# Reading an Interface One Mutation at a Time: Binder Trials Against a Pseudomonadota Acetyltransferase

The target is an acetyltransferase from Pseudomonadota.

Target sequence: MFSEEILIYPTDVHAIYNNETKELLNEAKPIIIGNHVWCGRRVSVLKGSNIADNSVIGMGSMVIGKFNSPNVIIAGSPAKIIKSNINWDRRNPFYWKYMKNVNSNIS

Starting binder sequence: QRLPPPFRDFDFDDARIIIEPSPDGRATIVTFEARDGRVFVVANLHADPSDAGRVRFDGDLPRPVGSSAERPYVAEPRAAGESYEAVYERLQ

Co-folded model of the target and the binder:
Amino acid sequence: MFSEEILIYPTDVHAIYNNETKELLNEAKPIIIGNHVWCGRRVSVLKGSNIADNSVIGMGSMVIGKFNSPNVIIAGSPAKIIKSNINWDRRNPFYWKYMKNVNSNIS
Amino acid sequence: QRLPPPFRDFDFDDARIIIEPSPDGRATIVTFEARDGRVFVVANLHADPSDAGRVRFDGDLPRPVGSSAERPYVAEPRAAGESYEAVYERLQ
């Protein structure tokens, strides 16, 4: 589930190279986003980043690197895991709580 | 919002997404892998090569960053061995 103003950069676009050796330093790297990821508004994801399944990326975060643990909330610039063992649902919390109570009363 | 046909029934909550530049640097390739094994490929062809390899999401649709997309992007299953340019040319 993706919000708005999300930028996905598998490349820095322009070359960065060592001034002496002329070796290229910043090759493009694929970005992989797992199943059931909620990406908040104004998130940026940089080259080579991974986000594992069922995770949430907090609004305005900058994702740099690999987050291989599923079911986490990551946030910040640079993003870090701020909560583990979570999941999310597209329904609002009020309806989700109501449906959970109905289901727990039905065997 | 109008979505291309491959996205009308697609569950974005249940897809893995891979974003990468095309090998020739002319497009950004966004691959959606559904749990049921369906694979949908969106190729965003950039008019300026310096804009290649980047996309913006405003909801479920990827768009090129830094340029206006004057040509339609392709959002269809890729045939085996078919290049992204061949798919794009077929639909123009």

All structures here are computed models, and every change in binding is likewise a prediction, not a measurement.

## Trial 1: A15G/R54N

Is the A15G/R54N variant predicted to improve on the incumbent, here the starting design?

Prediction: No, a step backward. The incumbent stays.

Both mutations sit in binder loops. A15 lies close to the target's I33, G34, N35 and H36 without firm contact; G15 forms a backbone hydrogen bond to target N35. R54 packs against target Y9 and V13, whereas N54 keeps only Y9 and adds a side-chain hydrogen bond to the backbone of target T11. Elsewhere, binder D13 loses its salt bridge with target R90. Losing that charge pairing may outweigh the gains, but the trial cannot say which mutation is responsible.

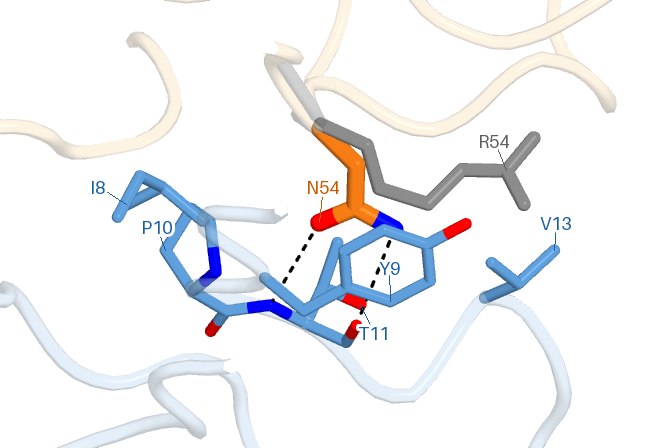
R54N in close-up, with the old side chain in gray, the new one in orange and target residues I8, Y9, P10, T11 and V13 in blue. These views use one predicted model apiece and draw its polar contacts as dashes; only those that persist from model to model count as bonds in the text.

## Trial 2: D14L/D60E

Rank D14L/D60E against the incumbent: which is predicted to bind the target more strongly?

Prediction: The incumbent, by a large margin. It remains the reference.

D14 and D60 are both loop residues at the edge of the contact. In the incumbent, D14 sits near target N35 and H36, and D60 near target F2, neither with a firm hold. The model finds no reliable placement for the variant, so its new contacts cannot be read. D14L swaps a charged side chain for a greasy one beside polar N35, a plausible mismatch; D60E keeps its charge. Still, the two are not separated, and such light contacts do not explain so large a drop.

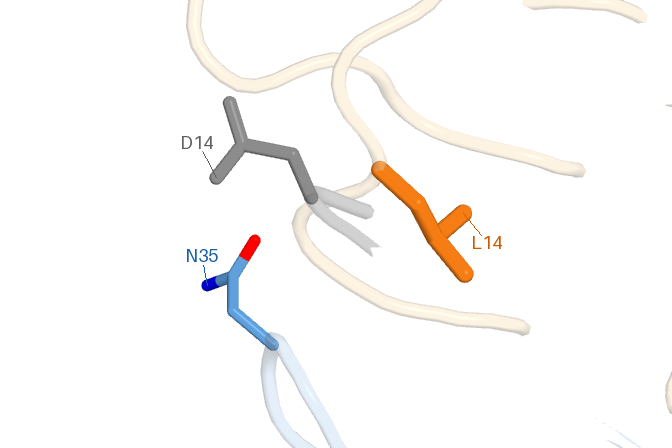
D14L in close-up, the variant laid onto the earlier design's pose, with target residue N35.

## Trial 3: I18T

For the I18T variant, in which direction is binding to the target predicted to change?

Prediction: No directional change. The incumbent is kept.

I18 is on the binder's first strand, where it packs against target I32. The smaller, more polar T18 only grazes target I31 and I32. Nearby, the backbone hydrogen bond to target N35 passes from binder R16 to binder D14. The lost packing appears to be cheap, perhaps because that exchange keeps one polar link to N35.

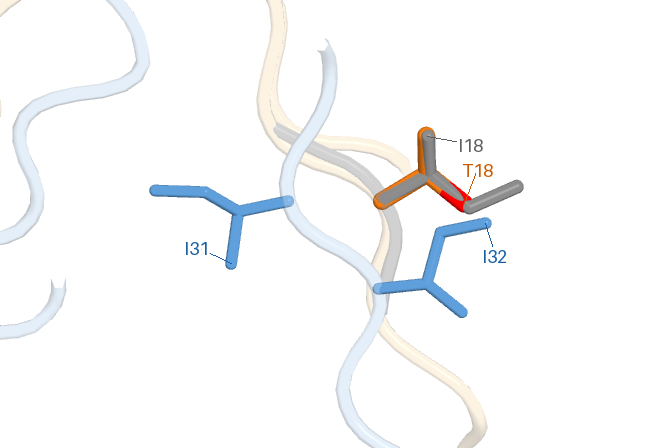
I18T in close-up, with target residues I31 and I32.

## Trial 4: E20W/R35Y

Is the E20W/R35Y variant predicted to be an improvement on the incumbent?

Prediction: No, a step backward, and a large one. The incumbent stands.

E20, on strand 1, packs against target P30; R35, in a loop, packs against target N35. The variant has no dependable modelled pose, so what W20 and Y35 would touch is unknown. Tryptophan is much bulkier than glutamate, and the space beside P30 may not accommodate it. R35Y also removes a positive charge, and the trial does not divide the blame.

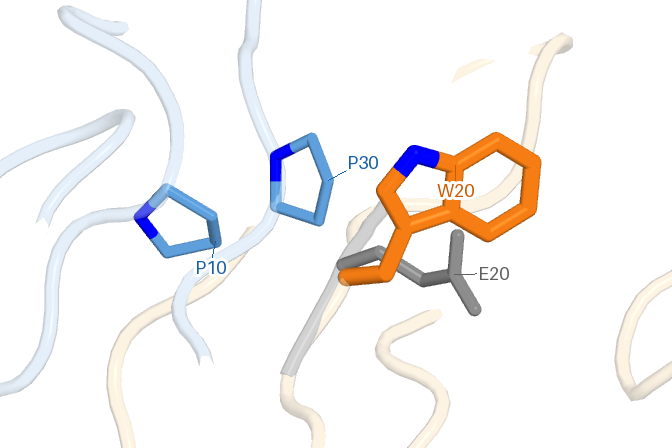
E20W in close-up, with target residues P10 and P30.

## Trial 5: R16K/R54K

Rank R16K/R54K against the incumbent: which is predicted to bind more strongly?

Prediction: Neither; they look equivalent. The incumbent carries on.

R16 is on strand 1, packing against target I32 and hydrogen bonding through its backbone to target N35. K16 keeps the packing but loses the hydrogen bond. In its loop, K54 packs against target Y9 and V13 just as R54 does, while binder V55 loses its packing on target I8. Both mutations exchange one long, positively charged side chain for another, which probably explains why so little changes.

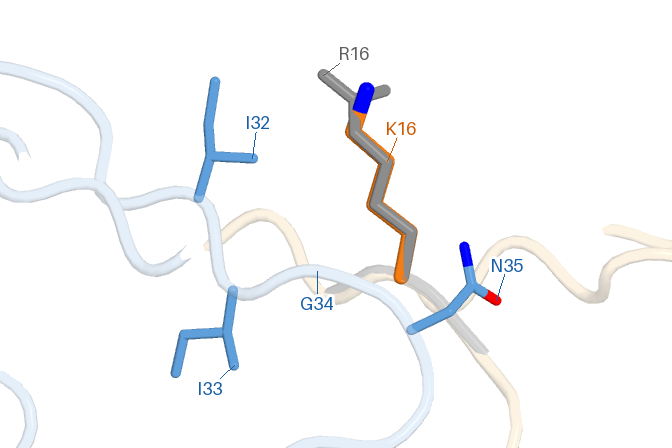
R16K in close-up, with target residues I32, I33, G34 and N35.

## Trial 6: P21L

For the P21L variant, what direction of change in binding is predicted?

Prediction: No directional change. The incumbent is retained.

P21 sits on strand 1 and packs against target P10 and A28. L21 still packs against A28 but trades P10 for target T11. One nonpolar side chain replaces another and covers a similar patch, a likely reason for the level result.

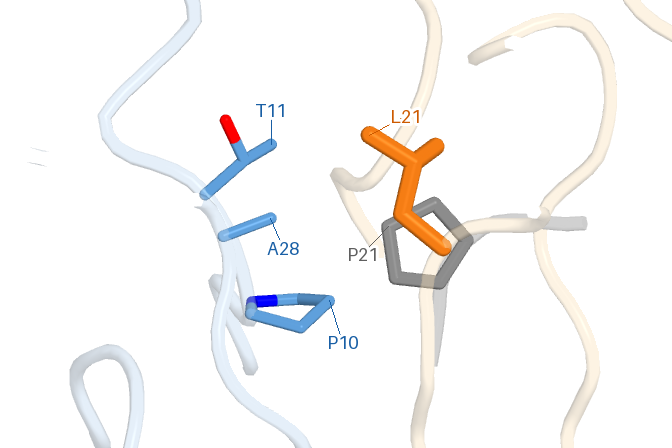
P21L in close-up, with target residues P10, T11 and A28.

## Trial 7: L45R

Is the L45R variant predicted to be an improvement on the incumbent?

Prediction: No, roughly equal. The incumbent does not change.

L45 is on the binder's third strand and has no steady contact with the target. Neither does R45, and no other interface contact is seen to change. Even a switch from greasy to positively charged seems to matter little here, presumably because the side chain is away from the target.

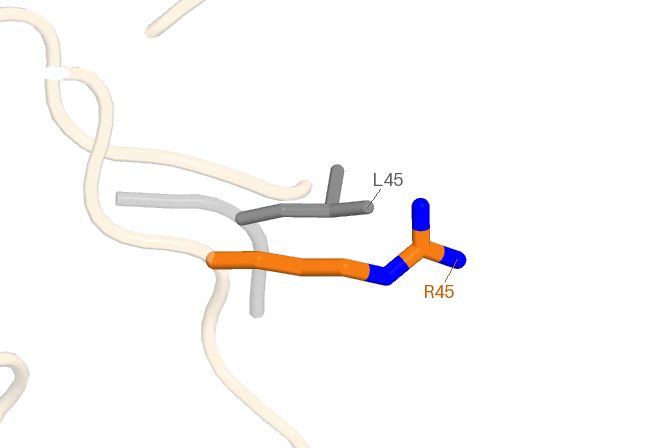
L45R in close-up; no target residue is close enough to be drawn.

## Trial 8: A52Y/F57Q

Rank A52Y/F57Q against the incumbent: which is predicted to bind the target more strongly?

Prediction: Neither; they appear equivalent. The incumbent stays in place.

F57, on strand 4, packs against target F2, I6 and I8 and pairs backbone to backbone with target E5 and I6. Q57 holds none of this. In the neighbouring loop, A52 only brushes target T11, while Y52 packs against P10 and T11. The whole binder shifts: D13 loses hydrogen bonds to target M1 and H36, R54 loses Y9, and D14 gains a side-chain hydrogen bond to the backbone of H36. The aromatic Y52 may compensate for some of the loss, but the shifted pose makes either mutation hard to judge.

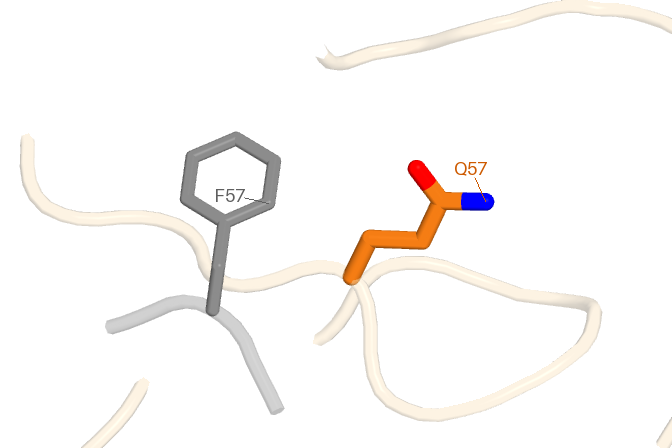
F57Q in close-up, the old binder laid onto the new pose; no target residue is close enough to be drawn.

## Trial 9: V55L

For the V55L variant, which way is binding predicted to move?

Prediction: No directional change. The incumbent remains.

V55 is on strand 4, where it packs against target I8 and forms a backbone-to-backbone hydrogen bond with it. L55 keeps the hydrogen bond but not the close packing. Leucine is still nonpolar beside a nonpolar isoleucine, which may be enough to hold the prediction level.

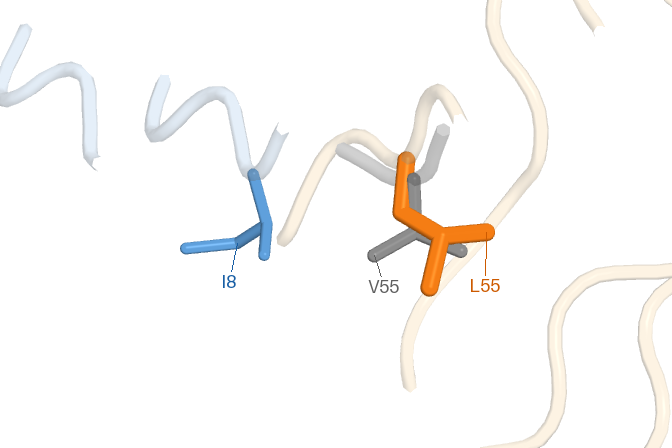
V55L in close-up, with target residue I8.

## Trial 10: A15S/R54I

Is the A15S/R54I variant predicted to improve on the incumbent?

Prediction: No, roughly equal. The incumbent is unchanged.

In its loop, S15 stays near target I33, G34 and N35, much as A15 does, but no longer near H36. I54 packs against target Y9 and V13, the same pair R54 covers. Around them, binder A52 gains packing on V13 and R56 on E5, while P21 loses P10 and V55 loses I8. Isoleucine can cover Y9 and V13 without a charge, so the contact at position 54 may depend more on nonpolar surface than on arginine's charge.

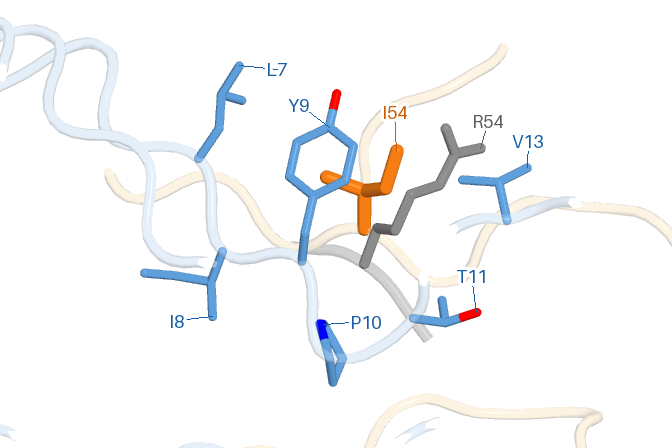
R54I in close-up, with target residues L7, I8, Y9, P10, T11 and V13.

## Trial 11: A15D/R56Y

Rank A15D/R56Y against the incumbent: which has the stronger predicted binding?

Prediction: The incumbent, by a wide margin. It is not replaced.

A15 lies in the loop beside target I33 to H36, and R56, on strand 4, packs against target L7. No trustworthy pose emerges for the variant, so the new contacts stay unknown. D15 brings both size and negative charge to a place where alanine fits closely, which may be costly. R56Y removes a positive charge at the same time, so neither mutation can be singled out.

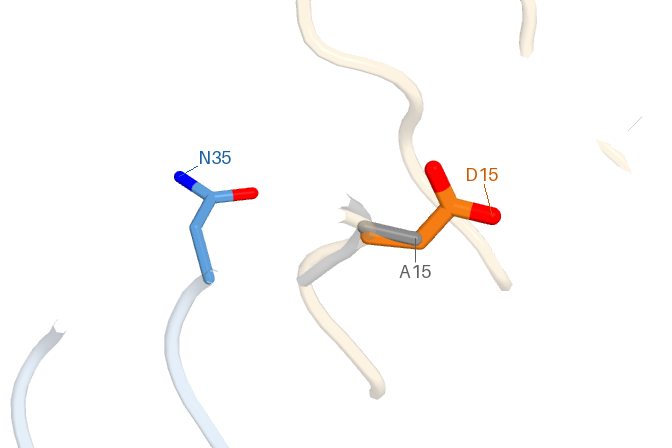
A15D in close-up, with target residue N35.

## Trial 12: R16N/V55D

For the R16N/V55D variant, in what direction is binding predicted to change?

Prediction: Downward; binding deteriorates. The incumbent holds.

On strand 1, N16 gives up R16's packing on target I32 and uses its side chain to hydrogen bond to the backbone of target N35. On strand 4, D55 retains the backbone pairing with target I8 but loses the packing. Binder R35 gains a hydrogen bond to N35, F57 loses its backbone link to E5, and G59 switches its own from S3 to F2. V55L also loses the I8 packing without harm, so the likelier problem is aspartate's charge against a greasy residue, though R16N may contribute.

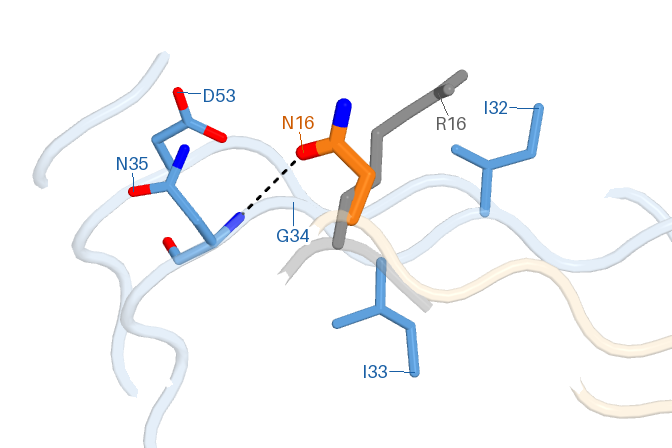
R16N in close-up, with target residues I32, I33, G34, N35 and D53.

## Trial 13: V39S

Is the V39S variant predicted to be an improvement on the incumbent?

Prediction: Yes, an improvement. V39S is carried forward.

Position 39 is on strand 3 and has no steady target contact as valine or as serine. The changes lie elsewhere: binder I19 gains packing on target I33 and T28 on P10, while R16 loses its backbone hydrogen bond to N35, R54 loses V13 and V55 loses I8. This mixed exchange does not explain the gain.

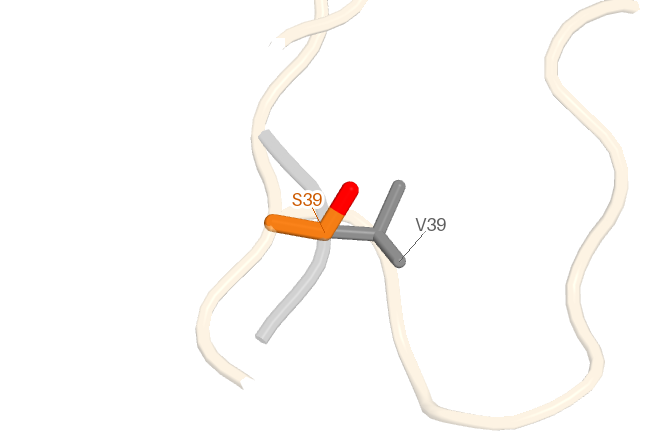
V39S in close-up; no target residue is close enough to be drawn.

## Trial 14: D13H/I19F

Rank D13H/I19F against the incumbent, which now carries V39S: which is predicted to bind more strongly?

Prediction: The incumbent binds more strongly. It stays.

D13, in a loop, hydrogen bonds with target H36 and packs against W88. H13 keeps a backbone link to H36 and reaches M1 and R90, but leaves W88. On strand 1, F19 keeps I19's contacts with target I8, I31 and I33 but loses P10. Replacing an acid near positively charged R90 is a plausible cost; the larger F19 may matter too.

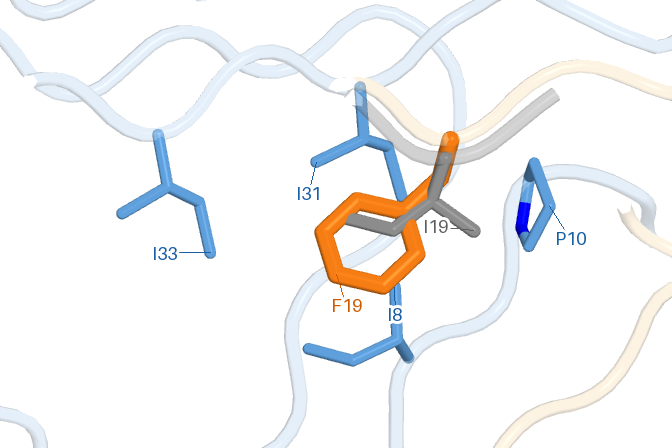
I19F in close-up, with target residues I8, P10, I31 and I33.

## Trial 15: I18T/R54A

For the I18T/R54A variant, indicate the predicted direction of change in binding.

Prediction: Upward; binding improves. Both mutations join V39S in the incumbent.

On strand 1, T18 makes only light contact with target I31 and I32, as I18 does with I31. In the loop, the much smaller A54 still packs against target Y9. Binder A52 gains V13, V55 regains I8 and R56 gains E5, while A15 and D60 lose hydrogen bonds and T28 loses P10. Trimming a long charged side chain may let neighbours settle closer. I18T alone is neutral in the earlier background, but that does not prove R54A earns the gain.

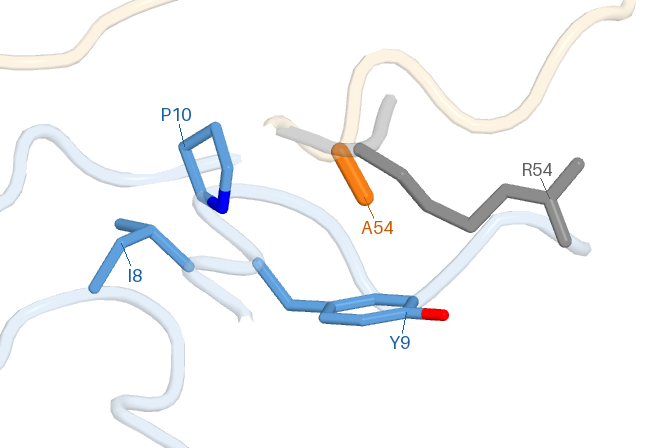
R54A in close-up, with target residues I8, Y9 and P10.

## Trial 16: P6E/E20Q

Is the P6E/E20Q variant predicted to improve on the incumbent?

Prediction: Yes, an improvement. Both mutations are carried forward.

P6 is in a loop without steady target contact, and E6 has none either. On strand 1, Q20 packs against target P30 as E20 does, but without the negative charge. Binder R35 gains a salt bridge with target D53, while A52 loses V13. The new charge pairing may help, though how either mutation brings it about is unclear.

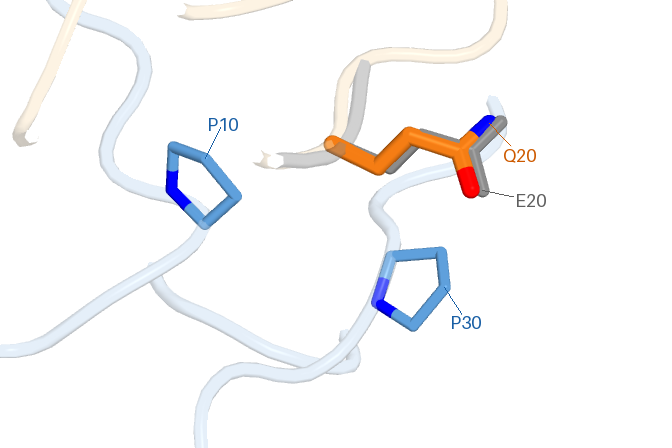
E20Q in close-up, with target residues P10 and P30.

## Trial 17: I19V

Rank I19V against the incumbent: which is predicted to bind the target more strongly?

Prediction: Neither; they look equivalent. The incumbent stays.

I19, on strand 1, packs against target I8, P10 and I31 and pairs with I31 through the backbone. V19 keeps the pairing and the packing on I8 and P10, losing only the packing on I31. Valine is slightly smaller but still nonpolar, which probably limits the cost.

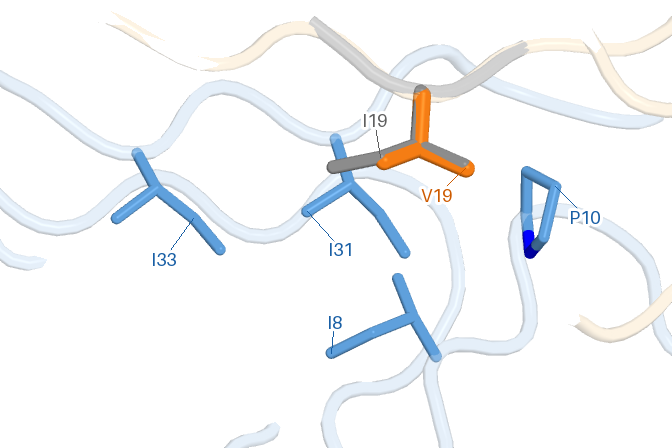
I19V in close-up, with target residues I8, P10, I31 and I33.

## Trial 18: R16F/V65T

For the R16F/V65T variant, which direction of change in binding is predicted?

Prediction: No directional change. The incumbent is kept.

R16, on strand 1, only skims target I32 to N35, whereas F16 packs against I32 and G34. In its loop, V65 lies near target L7 and Y9; T65 stays near L7 alone. Binder D60 gains a side-chain hydrogen bond to the backbone of F2. The added aromatic packing may be offset by the loss of arginine's charge, but the contacts do not settle it.

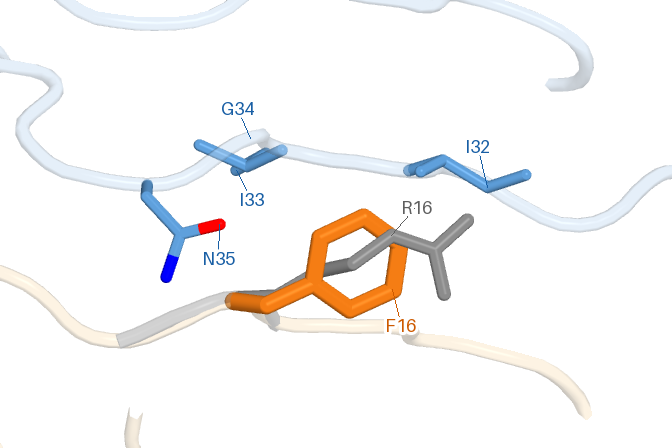
R16F in close-up, with target residues I32, I33, G34 and N35.

## The final design

The overall best carries P6E, I18T, E20Q, V39S and R54A, and is predicted to bind far better than the start.

Final binder sequence: QRLPPEFRDFDFDDARITIQPSPDGRATIVTFEARDGRSFVVANLHADPSDAGAVRFDGDLPRPVGSSAERPYVAEPRAAGESYEAVYERLQ

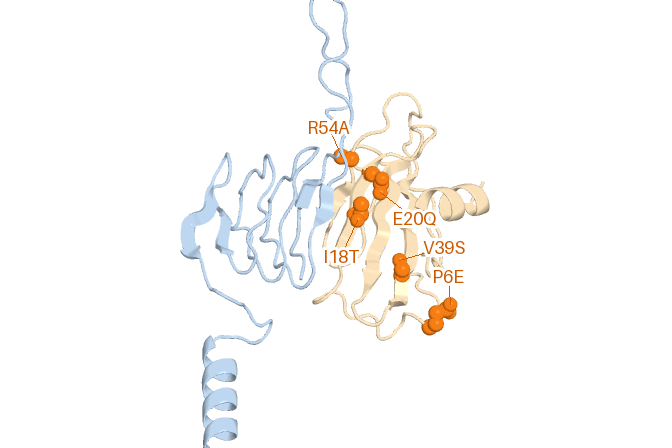
The whole final complex, with the target in pale blue, the binder in pale orange and the side chains that differ from the start as orange spheres.

## What this target wants from a binder

The modelled interface rests on two binder strands. On strand 1, I17 and I19 pair with the backbone of target I33 and I31 while packing against F2, I8 and P10. The predictions favor a nonpolar side chain of modest size at position 19: valine is tolerated, while phenylalanine appears only in a losing pair. Position 21 also accepts a nonpolar change.

On strand 4, V55 and F57 line up with target E5, I6 and I8. Position 55 suits valine or leucine; aspartate is best avoided, although it is tested only alongside R16N. F57 packs widely, yet its replacement is neutral in a shifted pose with A52Y, so its importance remains open.

Around these strands, the predictions favor keeping an acid at 13, near target R90 and W88, and R35, which can pair with D53. Beside P30, position 20 accepts glutamine, while tryptophan is risky. Position 54 needs no charge: alanine and isoleucine both maintain contact with Y9. Position 16 is forgiving, with lysine and phenylalanine both neutral in their pairs. Near N35, position 15 seems to prefer something small and uncharged, such as alanine or serine; glycine and aspartate appear only in losing pairs.

Finally, V39S shows that a mutation away from the target can still improve the prediction, even when the contacts do not reveal why.